Refining a minibinder against a Puccinia sorghi protein

The target is a DUF4219 domain-containing protein from Puccinia sorghi.

Target sequence: MSDGKNLPVLTSSNFTSWKIKAQGYCMQHSLYKFLTNSIPLAVAANPNKKEDWDEKRIRVTGILYQFIGETNHQRFITKDNTEDPYKIWTALEFLALTYKSSILTFLDKLDTSLSSLAAAGLVVGNPQNADIKESLLAEAILAKLPGKFSSVTEILYQKRPLTIATIRECLYGKH

Starting binder sequence: SSEAEVIQRVFIKLAKMDQRIIEGKASPEEQKMFRELLSEFIDALEEGDQELLEELLEELRSQ

Here is the predicted structure of the unmutated complex.
């Protein structure tokens, strides 16, 4: 657990300051490299180094869960990234390209509206081949990208159904 | 309330448009319309603009 109440929880209005504090906390604890790097091949090939890396990656994941909070955990943590702090952090940094509060505010208002009408039988049709919430989130991100990304967004519109991973790969490239 | 009901209806229609796009059934014009309407929906929710939300719903009914 963290040692104090200085850990910010991600909200729709605090992403910039939240990111700075989360980065600083990890730097203070010598854990920052596990946010910005996947496990190196040479480390993965050495059982002792791999064990040490895996332990620290799990610790950083636990820290990220506290910084992200329960509401945003449900939005951004998937089976693919649940124990991978690099993937989680990369997904969150990717939202910074569109973040002025629009995406998180959109999700907050939508969730609130849907919860207040849950008994009204809200049913998004029966999408057969995509998580419609992830697809709409991905589309919302593309709709809010600055104009300097227009060539990338045109490529991404041709790669539907969209996922956060696909957008990340196109914007940041593979490493 | 009526705001929540309008939001729900707009969301359902945008999700149906997204489904048509995913299935490859949407024209380039429909895809552009979806992108514009989704962007307006996000803005309307952020600003709490009930009039814009109702205009969005009416526009979506014509789709």
């Amino acid at each position: 657990m963290s040692d104090g109440k200085n850990l910010p929880v991600l909200t729709s209005s605090n992403f910039t300051s939240w990111k700075i504090k989360a980065q600083g906390y990890c730097m203070q604890h010598s854990l920052y490299k596990f946010l910005t790097n996947s496990i190196p091949l040479a480390v993965a090939a050495n059982p002792n180094k791999k064990e040490d890396w895996d332990e620290k990656r799990i610790r950083v994941t636990g820290i990220l869960y506290q910084f992200i909070g329960e509401t945003n955990h449900q939005r951004f943590i998937t089976k693919d990234n649940t124990e991978d702090p690099y993937k989680i952090w990369t997904a969150l940094e990717f939202l910074a390209l569109t973040y002025k509060s629009s995406i998180l505010t959109f999700l907050d208002k939508l969730d609130t509206s849907l919860s207040s009408l849950a008994a009204a039988g809200l049913v998004v049709g029966n999408p057969q081949n995509a998580d419609i919430k992830e697809s709409l989130l991905a589309e919302a991100i593309l709709a809010k990208l600055p104009g300097k990304f227009s060539s990338v967004t045109e490529i991404l519109y041709q790669k539907r159904p969209l996922t956060i991973a696909t957008i990340r790969e196109c914007l940041y490239g593979k490493h | 309330s009526s705001e929540a009901e309008v939001i729900q209806r707009v969301f359902i229609k945008l999700a149906k448009m997204d489904q048509r796009i995913i299935e490859g059934k949407a024209s380039p014009e429909e895809q552009k319309m979806f992108r514009e309407l989704l962007s307006e929906f996000i803005d309307a929710l952020e600003e709490g603009d009930q009039e814009l939300l109702e205009e969005l719903l009416e526009e979506l009914r014509s789709q």

All structures here are predicted, and every binding outcome is computed from their interfaces rather than measured.

1. Q: What happens when the binder takes Gln8 to Ser in helix 1, with Ile42 to Gln and Glu46 to His in helix 2? A: Predicted binding is greatly reduced, and the candidate cannot be placed reliably. In the starting design, Gln8 touches target Leu117, Ile42 nestles against target Phe106, Ala140 and Lys144, and Glu46 hydrogen-bonds to target Ser102. A polar glutamine probably suits that largely nonpolar site poorly.

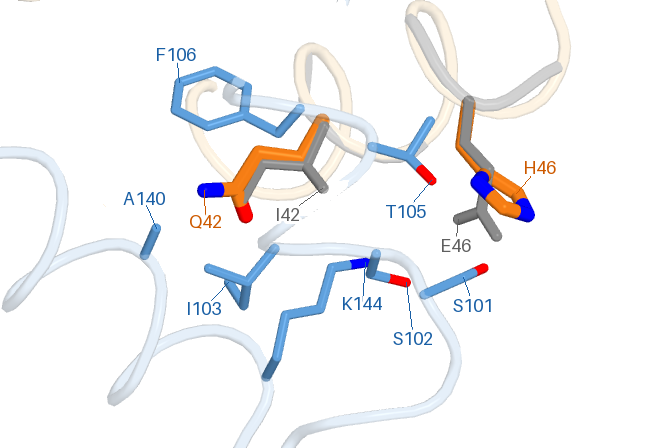
Ile42 to Gln and Glu46 to His near target Ser102, Phe106 and Lys144, with old side chains gray, new ones orange and target residues blue. Each close-up shows one of several predicted models, with close polar atoms joined by dashes; the text counts only contacts that most of the models share.

2. Q: How do Leu45 to Asp and Glu46 to Leu, both in helix 2, fare? A: They bring a large predicted loss, with no dependable pose. Leu45 lies against target Phe106 and Lys109. Aspartate would put charge beside the aromatic ring, while leucine cannot keep Glu46's side-chain hydrogen bond.

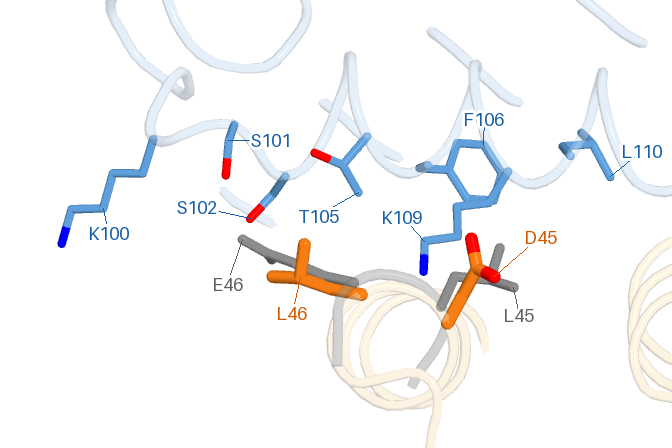
Leu45 to Asp and Glu46 to Leu near target Ser102, Phe106 and Lys109.

3. Q: What about Ile7 to Lys in helix 1 and Ser39 to Tyr in helix 2? A: Predicted affinity is far lower, and the placement is uncertain. Ile7 rests on target Ser113, and Ser39 hydrogen-bonds to target Lys144. Lysine may be repelled by nearby target Lys109, or tyrosine may be too bulky. The starting design remains the running best.

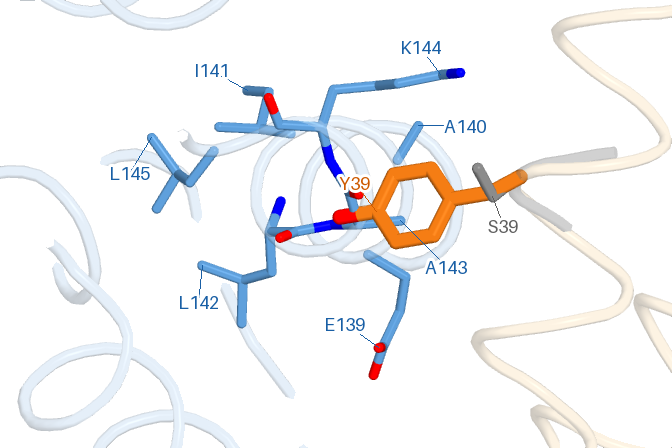
Ser39 to Tyr near target Ala140, Ala143 and Lys144.

4. Q: What follows from Ile12 to Val and Lys13 to Arg in helix 1, plus Ile42 to Leu? A: Predicted binding is greatly improved, and all three mutations enter the running best. Val12 meets target Ser116 and Leu117, where isoleucine met Leu122. Leu42 keeps the same partners, and position 13 has no lasting contact before or after. Binder Phe11 leaves target Leu136 and gains Phe106 and Lys109, suggesting that helix 1 settles differently, though no single mutation can be credited.

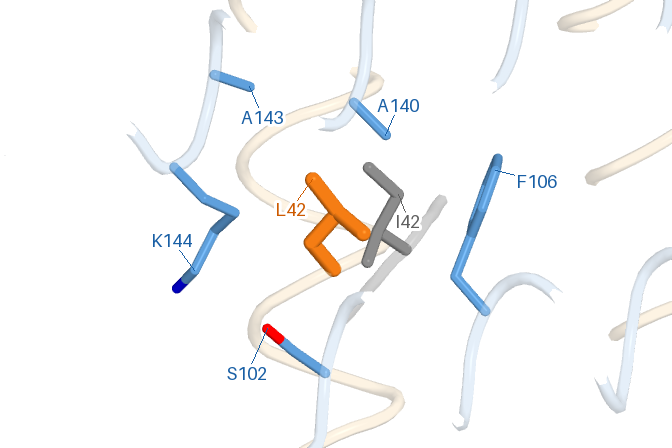
Ile42 to Leu near target Phe106, Ala140 and Lys144.

5. Q: How does the binder respond to Phe11 to Leu in helix 1 and Phe34 to His in helix 2? A: The predicted loss is large, and no trustworthy pose emerges. Phe11 spans target Phe106, Lys109, Leu110 and Ser113, while Phe34 covers target Leu136 and Glu139. Smaller or more polar replacements probably fill these surfaces less well.

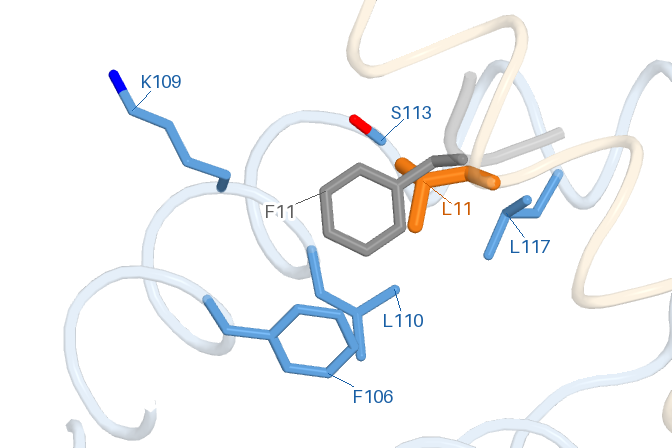
Phe11 to Leu near target Phe106, Lys109, Leu110 and Ser113.

6. Q: What do Gln8 to Pro and Asp18 to Leu in helix 1 do alongside Leu53 to Tyr in helix 3? A: Predicted binding is essentially unchanged, so the running best stands. Pro8 still touches target Ser113 but loses glutamine's hydrogen bond to the target's Thr112 backbone. Leu18 gives up a hydrogen bond to target Ser135 but removes a like charge near Glu139, and rests against both, along with Ile132 and Leu136. Position 53 has no stable target contact either way. Gains and losses may cancel.

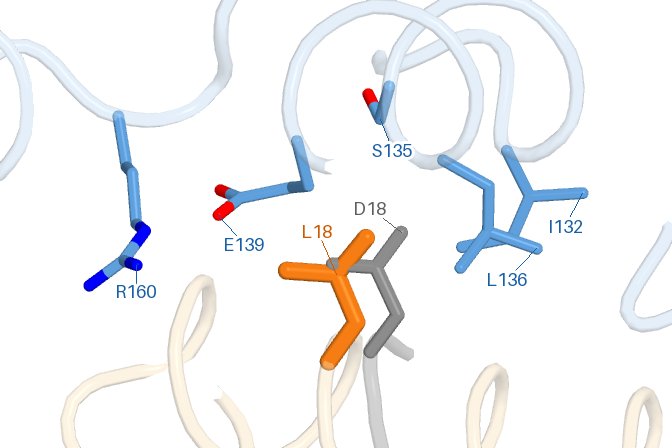
Asp18 to Leu near target Ile132, Ser135, Leu136 and Glu139.

7. Q: What comes of Ile22 to Asn in helix 1, with Leu45 to Phe and Glu46 to Phe? A: Predicted affinity falls sharply, leaving the binder's position unresolved. Ile22 touches target Ala130 and Pro161. The two new rings may crowd target Phe106 and Ser102, where Leu45 and Glu46 sit.

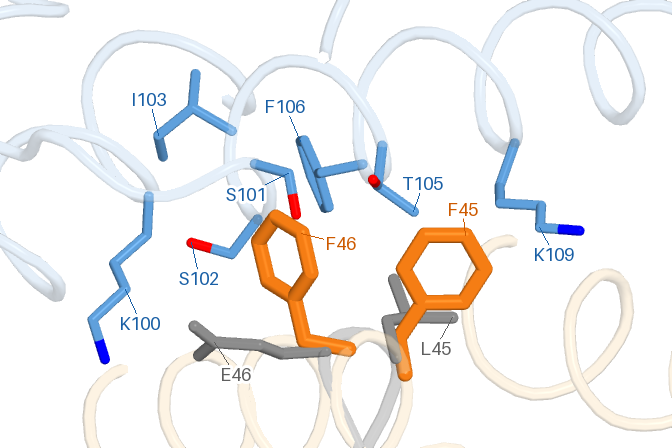
Leu45 to Phe and Glu46 to Phe near target Ser102, Thr105 and Phe106.

8. Q: And Gln8 to Met, Val12 to Ala and Glu46 to Pro? A: Predicted binding is much reduced, without a credible pose. Methionine cannot supply Gln8's hydrogen bond, alanine offers target Leu117 less surface, and proline may distort helix 2.

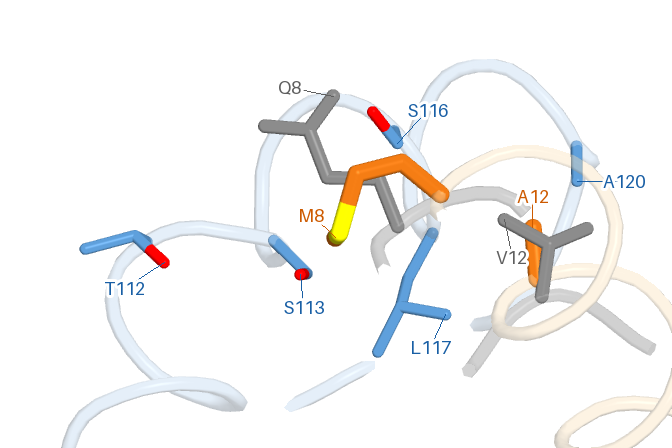
Gln8 to Met and Val12 to Ala near target Thr112, Ser116 and Leu117.

9. Q: How does Asp18 to Leu fare with Ile21 to Val in helix 1 and Leu45 to Val? A: There is a large predicted loss. Leu18 sits as in candidate 6, and the valines still reach target Arg160 and Phe106, respectively. Binder Phe11, however, trades target Phe106, Lys109 and Ser113 for Leu114 and Leu136. The shorter side chains may let the binder shift.

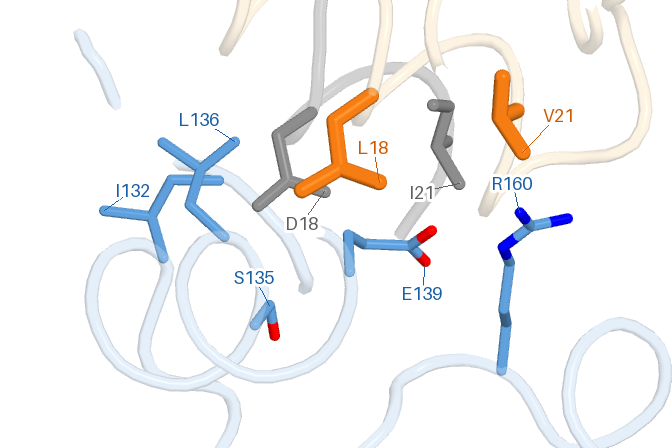
Asp18 to Leu and Ile21 to Val near target Leu136, Glu139 and Arg160.

10. Q: What if helix 2 takes Arg35 to Asp, Leu38 to Phe and Glu46 to Asp? A: Predicted affinity is much lower, and the docking is unreliable. Arg35 forms a salt bridge with target Glu154 and leans on Tyr157, so reversing its charge probably brings repulsion. Phenylalanine may also overfill Leu38's place among target Phe106, Glu139 and Ala140.

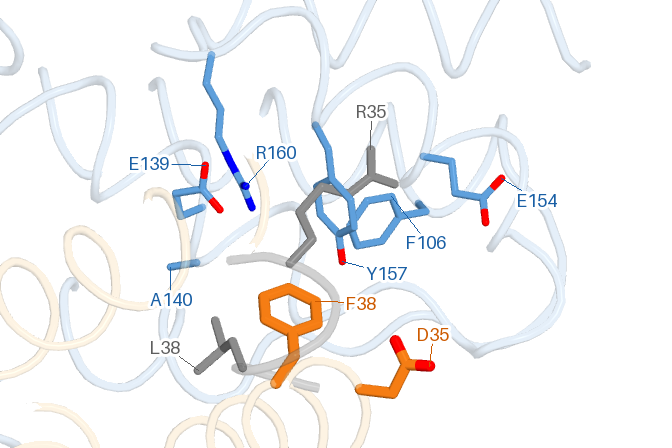
Arg35 to Asp and Leu38 to Phe near target Phe106, Glu139, Glu154 and Tyr157.

11. Q: What is the effect of Gln8 to Ser with Leu42 to Ile? A: Predicted binding is strongly reduced. Ser8 loses the hydrogen bond to target Thr112 and touches Leu117 and Val124 instead of Ser113. Ile42 keeps leucine's partners, but binder Phe11 regains target Leu136, as in the starting design. Together with candidate 4, this suggests that side-chain shape at 42 matters, although Ser8 may contribute.

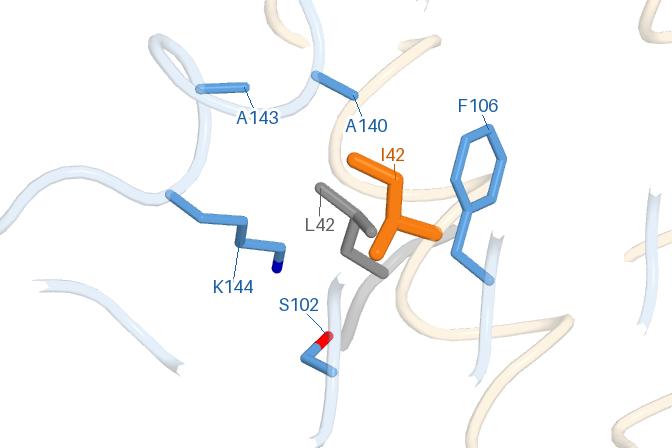
Leu42 to Ile near target Phe106, Ala140 and Lys144.

12. Q: Where do Ile22 to Glu and, in helix 2, Phe41 to Ile and Leu45 to Lys lead? A: They lead to a large predicted loss and an unsettled pose. Phe41 and Leu45 both press on target Phe106, so shrinking one and charging the other plausibly weakens that cluster. Glutamate also brings charge toward target Pro161.

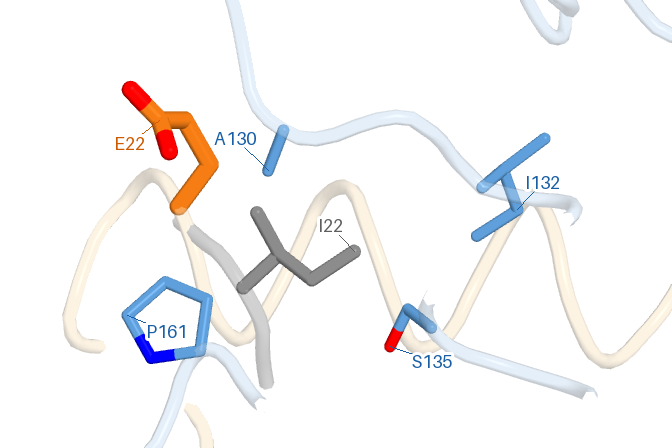
Ile22 to Glu near target Ala130, Ser135 and Pro161.

13. Q: What results from Lys16 to Ile in helix 1 and Leu42 to Ser? A: Predicted affinity is far lower. Lys16 only grazes target Ala120 and Leu122, and isoleucine holds no contact. Ser42 still meets target Phe106 and Lys144 but loses Ala140, probably leaving the site underfilled.

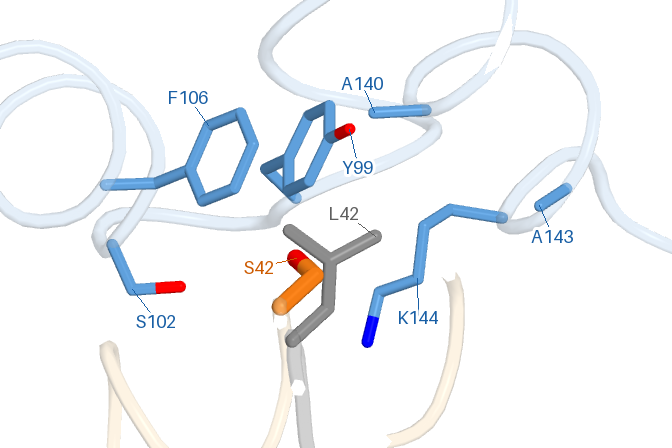
Leu42 to Ser near target Phe106, Ala140 and Lys144.

14. Q: How about Phe11 to Glu, Lys16 to Tyr and Leu42 to Phe? A: The predicted loss is steep, with no convincing placement. Glutamate would put charge against target Phe106 and Leu110, and a ring may not fit where Leu42 meets target Ala140.

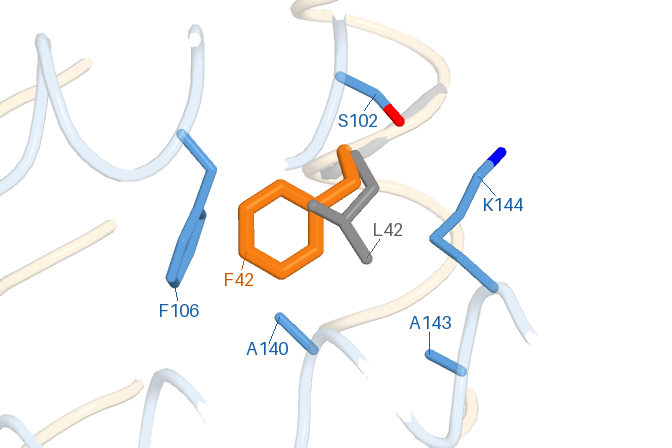
Leu42 to Phe near target Phe106, Ala140 and Lys144.

15. Q: What do Gln8 to Phe, Val12 to Arg and Arg35 to Asn produce? A: Predicted binding is greatly reduced, and the complex is uncertain. Larger side chains may crowd the target's helix from Ser113 to Leu117, and neutral asparagine cannot form the salt bridge to target Glu154.

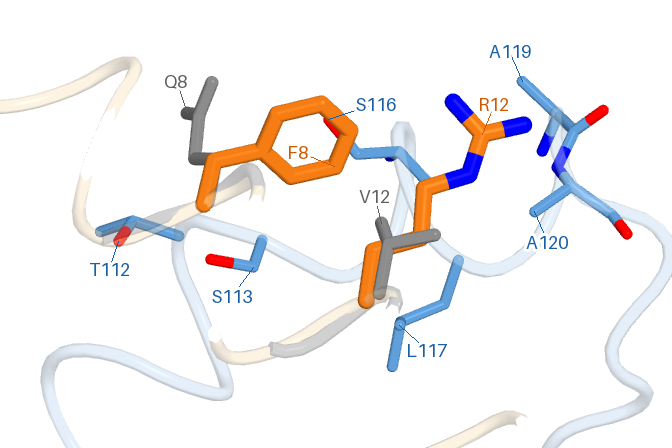
Gln8 to Phe and Val12 to Arg near target Ser113, Ser116 and Leu117.

16. Q: What happens with Ile22 to Asp and, in helix 2, Asp43 to Glu? A: Predicted affinity drops far, with no dependable pose. Aspartate brings charge to the spot beside target Ala130 and Pro161. Glutamate keeps Asp43's charge, but its extra length may disturb the salt bridge to target Lys144.

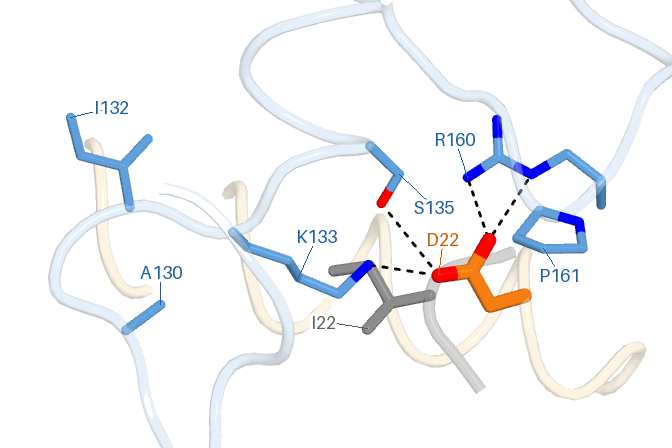
Ile22 to Asp near target Ala130, Ser135 and Pro161.

17. Q: How do Val12 to Asp, Ile22 to Leu and Phe34 to Trp perform? A: They give a large predicted loss, and the binder cannot be located reliably. Charge beside target Leu117 or extra bulk against target Leu136 could be responsible, and the milder change at 22 cannot be judged separately.

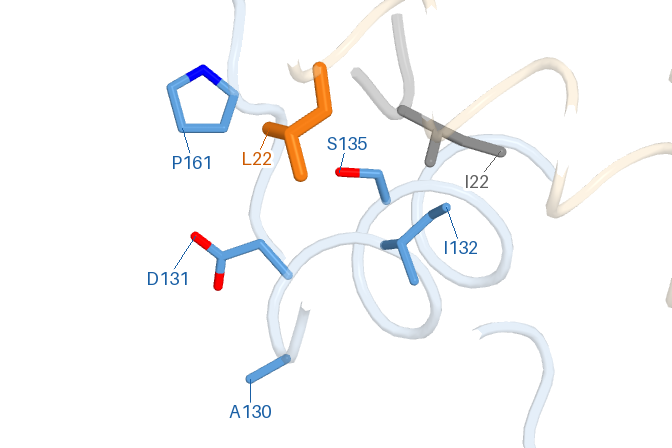
Ile22 to Leu near target Ala130, Ile132 and Pro161.

18. Q: What does Asp18 to Leu do when paired with Ile22 to Asn? A: Predicted binding is improved, and this becomes the running best. Leu18 lies against target Ile132, Ser135, Leu136 and Glu139, with no like charge to repel the last. Asn22 leaves target Ala130, keeps Pro161 and hydrogen-bonds to Ser135, apparently taking over Asp18's role. Binder Ala15 also gains target Leu122 and Ile132. Both mutations appear in earlier candidates without a gain, so they may complement each other.

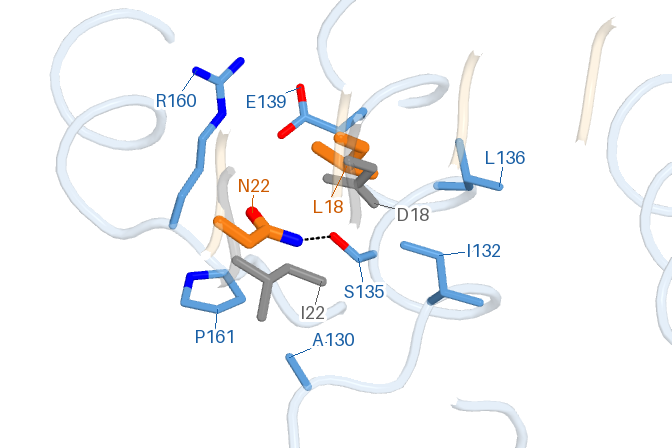
Asp18 to Leu and Ile22 to Asn near target Ile132, Ser135, Glu139 and Pro161.

Candidate 18 is the best overall, with a confidently modelled interface and much higher predicted affinity than the start. It carries Ile12 to Val, Lys13 to Arg, Asp18 to Leu, Ile22 to Asn and Ile42 to Leu.

Final binder sequence: SSEAEVIQRVFVRLAKMLQRINEGKASPEEQKMFRELLSEFLDALEEGDQELLEELLEELRSQ

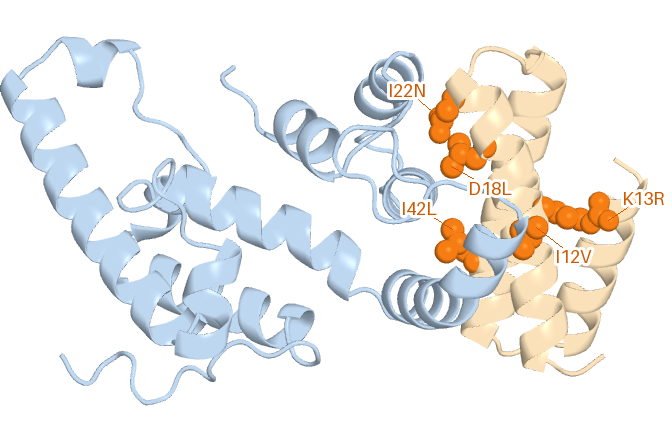
The final complex, with the target pale blue, the binder pale orange and side chains that differ from the start as orange spheres.

Because the mutations come in groups, preferences at single positions are inferences. The predictions favor a nonpolar cluster around target Phe106, made of binder Phe11, Leu38, Phe41, Leu42 and Leu45. They also favor a compact valine at 12 against target Leu117, and leucine at 18 paired with a neutral hydrogen-bonding asparagine at 22 for target Ser135. Around this core, they favor keeping Gln8, Ile21 and Phe34, along with Arg35 opposite target Glu154, Asp43 opposite target Lys144, and Glu46 beside target Ser101 and Ser102. They disfavor charge in the cluster or at 12 and 22, smaller or bulkier replacements within the cluster, and loss of the positive charge at 35.